The target is a STAS/SEC14 domain-containing protein from Nonlabens, and the sequence used may represent a single domain of it. The binding site is mostly helical, with a short adjoining loop, and mixes hydrophobic and charged side chains. The binder is an antibody Fv.

Target sequence: MIKLIAVENPEILAFKVIQELEKDDVDWLIERIAKREKRQDESVLLYVEFEDFGELTITRIWDHFKMLLNHIMELLATVKKIAVVTSNISLREKLSMEFKIVPKIAFNSFDLHEKDVAADWLVKEK

Starting design: VH: EVQLVESGGGLVQPGGSLRLSCAASGFFFDVYISHWVRQSPGKGLEWVARISFSSGSTRYADSVKGRFTISADTSKNTAYLQMNSLRAEDTAIYYCSRTGALLPNYFVYWGQGTLVTVSS VL: DIQMTQSPILLSASVGDRVTITCRASQDISNKLAWYQQRTNGSPRLLIYSATYLLSGVPSRFSGSRSGTDFTLTISSLQPEDIADYYCQQAYSDTFTFGAGTKVEIK

All structures and binding outcomes described here come from a predictive model, and none has been measured. Numbering is sequential along each chain rather than by an antibody scheme. Binder residues are marked VH or VL, and unmarked residues belong to the target.

In the starting design, CDR-H1 lies against W62, E93, K94, M97 and E98. CDR-H3 covers a stretch that includes K66, L69, N70, E98, F99, I101 and V102. CDR-L2 meets the target between K100 and K104, and VL K32 forms a salt bridge with E74. Each design is compared with the working design, the best obtained up to that point, which is initially the starting design.

The combination VH Y32D + VH L102Y + VL L54V is expected to reduce affinity sharply. Beforehand, VH Y32 rests on M97 and hydrogen bonds to E98, VH L102 sits against L69, E98 and F99, and VL L54 only grazes P103. The variant cannot be placed on the target with confidence. An aspartate beside E98 could be repelled, and a tyrosine may be too bulky to replace the leucine, but the effects cannot be separated. The substitutions are discarded.

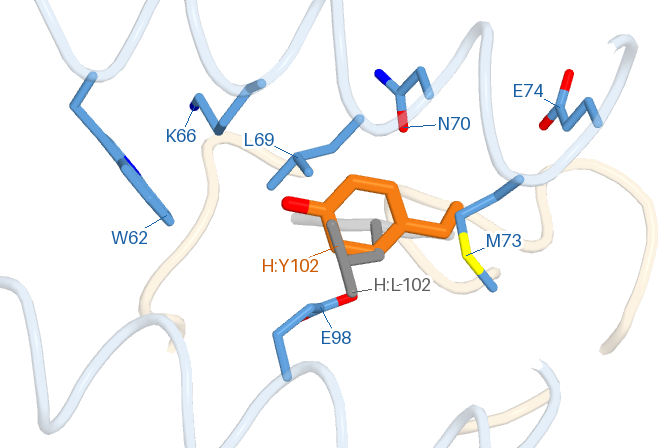
VH L102Y near W62, K66, L69, M73 and E98, with the old side chain in gray, the new one in orange and target residues in blue. Only one of the repeated predictions is pictured each time, with dashes for its possible hydrogen bonds; the text follows the consensus of the predictions, so the two can differ.

VH F27E is predicted to impair binding and is not kept. The CDR-H1 phenylalanine makes only marginal contact with M97, and the glutamate variant has no reliable bound structure. So light a contact hardly explains the loss. The ring may help shape the loop, or a charge may be unwelcome beside the methionine.

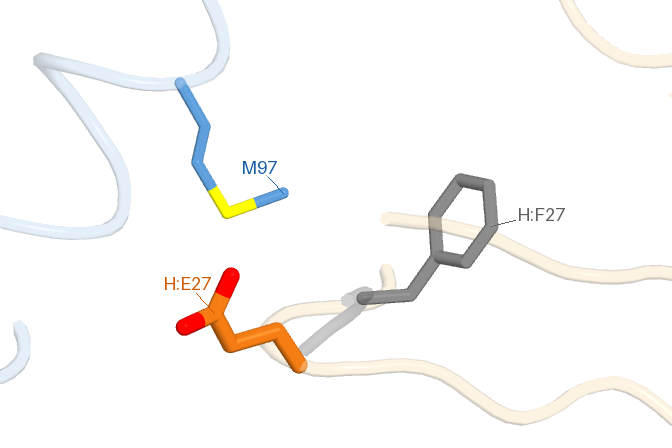
VH F27E and the target's M97.

VL L55I is predicted to be tolerated, with no clear gain. The CDR-L2 leucine brushes I101 and P103, whereas the isoleucine brushes only I101. Exchanging similar hydrophobic side chains at so loose a contact appears to matter little, and the working design is unchanged.

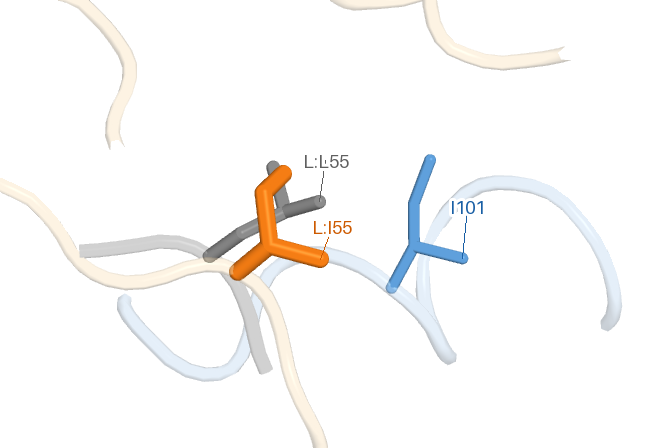
VL L55I beside I101.

With VH Y106T, the Fv is less likely to bind, by the model. This CDR-H3 tyrosine only just reaches E74, yet the threonine variant has no dependable placement. The contacts do not account for this, although a large aromatic residue might support the conformation of the loop. The tyrosine stays.

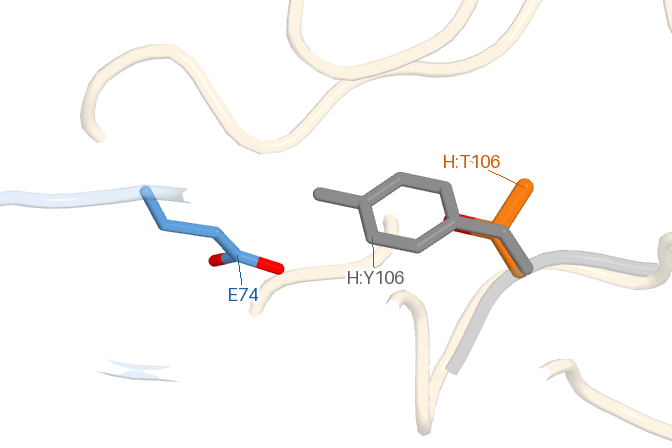
VH Y106T and the target's E74.

VH A101V + VL Y53D + VL L55I is expected to enhance affinity. In CDR-H3, VH V101 keeps the alanine's contacts with W62, K66 and E98, including the backbone hydrogen bond to E98, while offering more nonpolar surface. In CDR-L2, VL Y53 merely lies against K104, whereas VL D53 also forms a salt bridge with it. VL I55 again touches I101 lightly. Elsewhere, VH F28 gains a backbone hydrogen bond to K94, and VH Y109 a hydrogen bond to E98.

Because VL L55I makes little difference alone, the fuller packing, the new charge pair or both are the likelier causes, though neither is isolated. All three substitutions enter the working design.

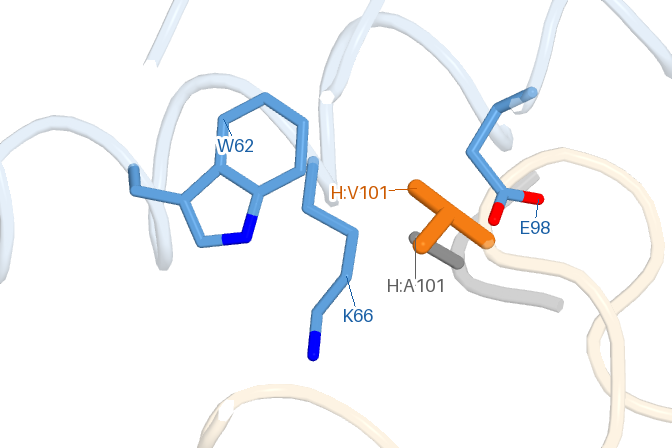
VH A101V with W62, K66 and E98.

VL S56N is expected to leave affinity about the same. Like the serine, the asparagine hydrogen bonds to the backbone of K100, pairs its own backbone with that of I101, and contacts I101 and P103. Either small polar residue therefore seems to suit this CDR-L2 position. Meanwhile, VH F28 reaches L91 but loses its hydrogen bond to K94, and VH F29 loses contact with K94. The serine is retained.

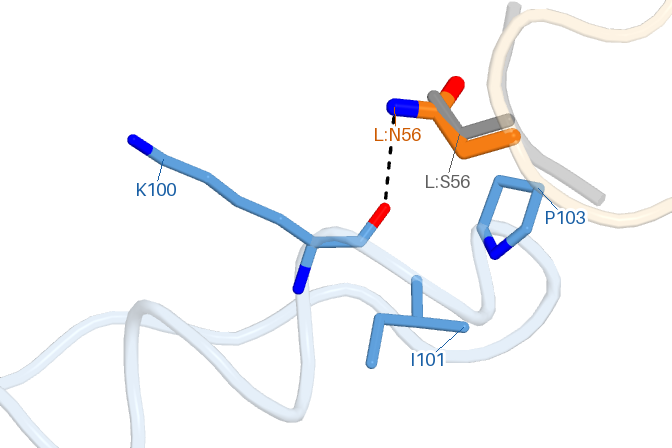
VL S56N alongside K100, I101 and P103.

VH L102R is predicted to be severely damaging. In the working design, this CDR-H3 leucine nestles among L69, M73, E98 and F99, and with arginine the model finds no convincing complex. Although E98 offers an opposite charge, the surroundings are mainly hydrophobic and probably accommodate a long, charged side chain poorly. The substitution is dropped.

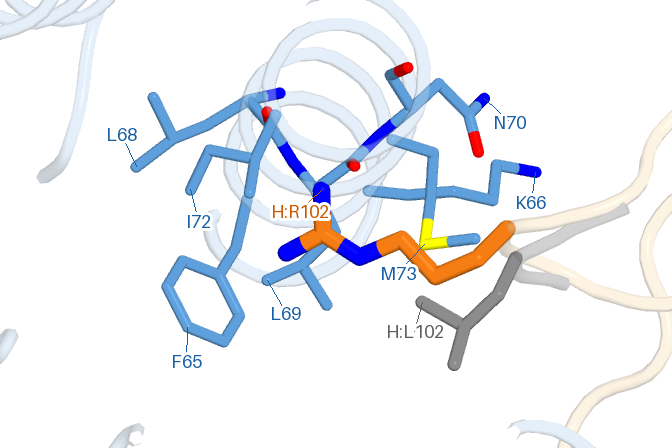
VH L102R, overlaid on the earlier design's pose, with F65, K66, L69, N70 and M73 among the target residues shown.

The design carrying VH F28T + VH Y32W + VH L102I is expected to be a much weaker binder. VH F28 lies against E93 and K94 and makes a backbone hydrogen bond to K94, while the threonine only skims S90. VH Y32 contacts and hydrogen bonds to E98, but the tryptophan, lacking the hydroxyl, is left with a faint contact to K94. VH I102 keeps the leucine's partners and adds V102.

VH F27 gains contact with M97, but the hydrogen bonds from VH Y109 to E98 and from VL S56 to the K100 backbone disappear. The visible losses center on CDR-H1, although a cost from the isoleucine cannot be excluded. None of these substitutions is carried forward.

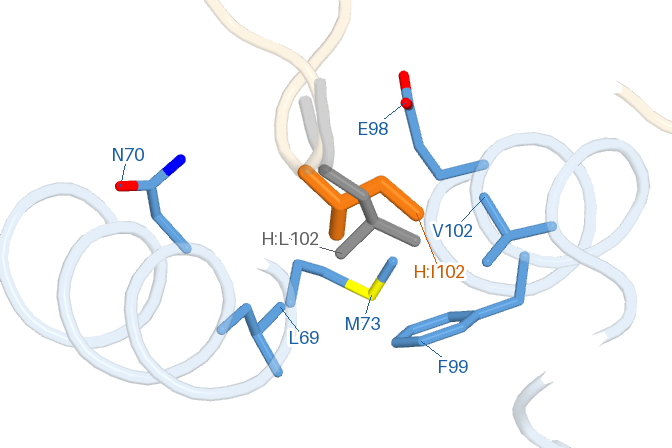
VH L102I among L69, M73, E98, F99 and V102.

VH L102V is predicted to impair binding greatly and is set aside. The leucine's contacts with L69, M73, E98 and F99 give way to an uncertain placement of the whole Fv. Valine is hydrophobic too, but it is shorter and branches nearer the backbone. Taken with the arginine result, this suggests that the patch requires leucine's shape as well as its nonpolar character.

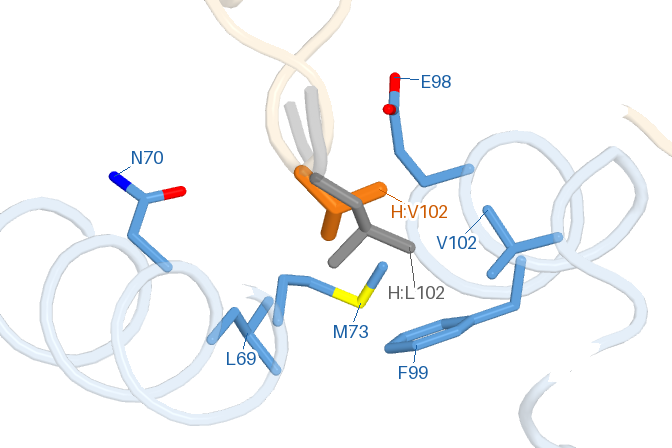
VH L102V with L69, M73, E98 and F99.

VH V31D is predicted to be advantageous. The CDR-H1 valine contacts W62 and makes a backbone hydrogen bond to K66. The aspartate stays against W62, hydrogen bonds to it, and forms salt bridges with K66 and K94. A carboxylate plausibly suits this spot because it can pair with the lysines and accept a hydrogen bond from the indole. VH F29 also gains contact with L91, while VH P104 loses N70. This variant becomes the working design.

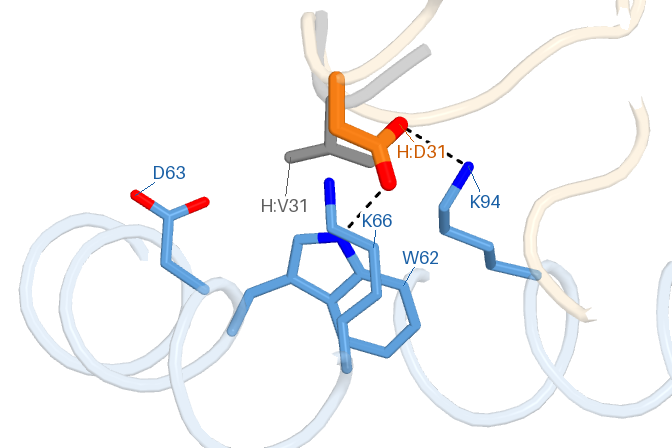
VH V31D with W62, D63, K66 and K94.

By the model, VH L102R + VH V108N + VH Y109F makes the Fv far less likely to bind. Before these CDR-H3 substitutions, VH L102 occupies its hydrophobic patch, VH V108 rests on I101, and VH Y109 lightly touches M97, E98 and I101. Afterward, no bound arrangement is well supported. The arginine is highly unfavorable alone and could explain the result, so little can be concluded about the other two substitutions. The working design stands.

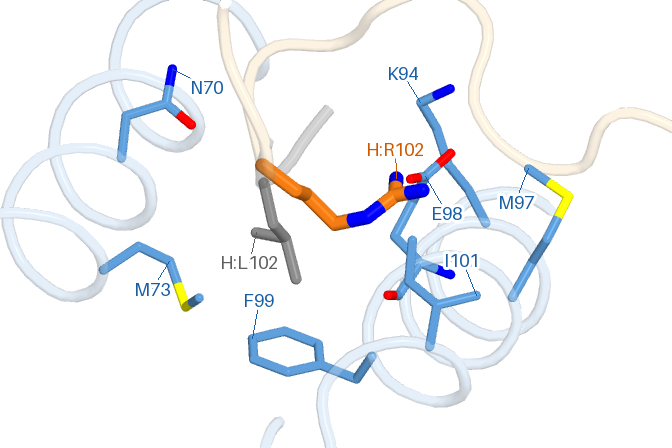
VH L102R, superimposed on the earlier design's pose, with M73, M97, E98, F99 and I101 among the target residues shown.

VH S57D is predicted to have essentially no effect on binding and is not adopted. Neither serine nor aspartate at this CDR-H2 position makes a consistent target contact, so the added charge has no evident partner.

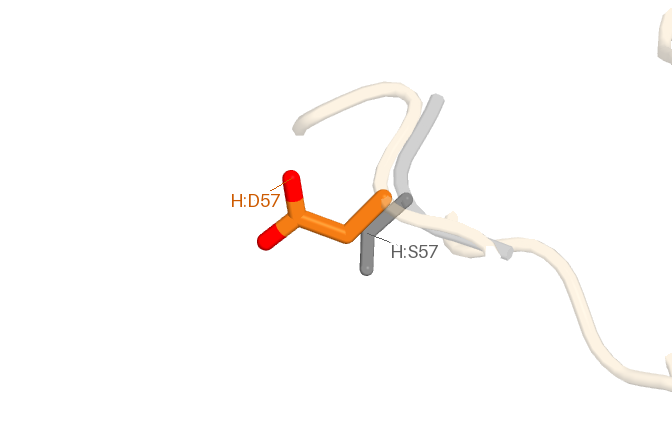
VH S57D, with no target residue near enough to be drawn.

VH G100T is expected to yield a stronger binder. The CDR-H3 glycine just touches E98, and the threonine adds only a light contact with I101. The clearer changes are nearby, where VH Y32 gains a hydrogen bond to K94 and VH L102 a backbone hydrogen bond to E98. Replacing flexible glycine with a branched residue may steady the loop and position its neighbors better. The threonine joins the working design.

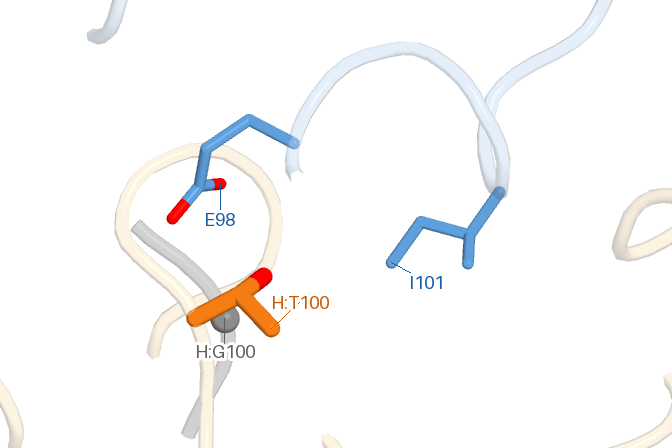
VH G100T next to E98 and I101.

Applied to this updated working design, VH S57D is again predicted to be tolerated without benefit. The position still has no lasting contact with the target, and the serine remains.

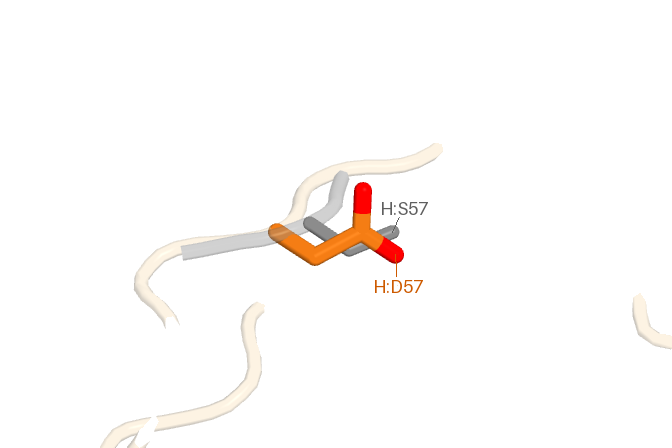
VH S57D, with no target residue within drawing range.

No appreciable change in affinity is expected from VH N105H. Although the position lies in CDR-H3, neither asparagine nor histidine engages the target steadily, which probably explains the indifference. The substitution is not kept.

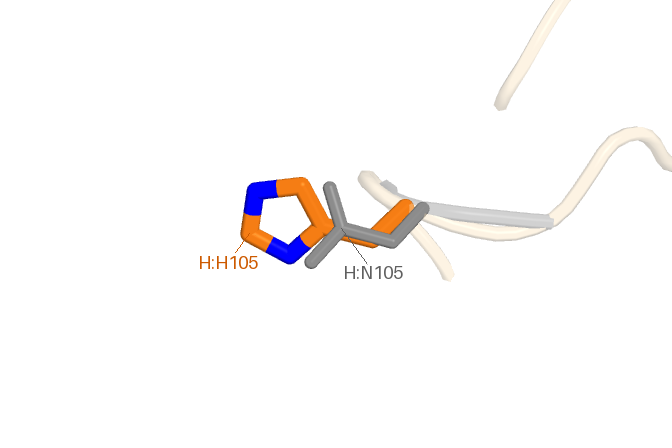
VH N105H, with no target residue close enough to show.

The best design overall carries VH V31D + VH G100T + VH A101V + VL Y53D + VL L55I. It is expected to be a much stronger binder than the starting design, and its interface is modelled with confidence.

Final design: VH: EVQLVESGGGLVQPGGSLRLSCAASGFFFDDYISHWVRQSPGKGLEWVARISFSSGSTRYADSVKGRFTISADTSKNTAYLQMNSLRAEDTAIYYCSRTTVLLPNYFVYWGQGTLVTVSS VL: DIQMTQSPILLSASVGDRVTITCRASQDISNKLAWYQQRTNGSPRLLIYSATDLISGVPSRFSGSRSGTDFTLTISSLQPEDIADYYCQQAYSDTFTFGAGTKVEIK

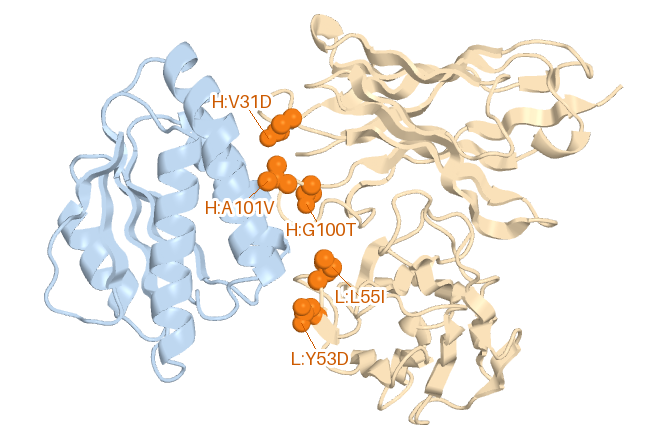
The final complex, with the target in pale blue, the binder in pale orange and side chains that differ from the start as orange spheres.

For this target, the predictions favor a hydrophobic CDR-H3 core flanked by acidic residues that meet target lysines. Leucine is preferred at VH 102, against L69, M73, F99 and V102. Around it, threonine is favored over glycine at VH 100, VH V101 lies against W62 and K66, and VH L103 and VH V108 cover I101. The backbones of VH V101 and VH L102 hydrogen bond to E98.

In CDR-H1, the predictions favor aspartate at VH 31, facing W62, K66 and K94, with the aromatic VH F27, VH F28, VH F29 and VH Y32 preserved along the surface formed by I58, L91, K94 and M97. On the light chain, the favored design pairs VL D53 with K104 and VL K32 with E74, and serine or asparagine serves at VL 56 against the backbone of K100 and I101.

The substitutions to avoid, by the model, are arginine or valine at VH 102, glutamate at VH 27 and threonine at VH 106, the latter two despite the slight contacts at those positions. Other replacements at VH 28, VH 32 and VH 102 appear only in unfavorable combinations and warrant caution. Those tested at VH 57 and VH 105, which lack steady target contacts, offer no predicted gain.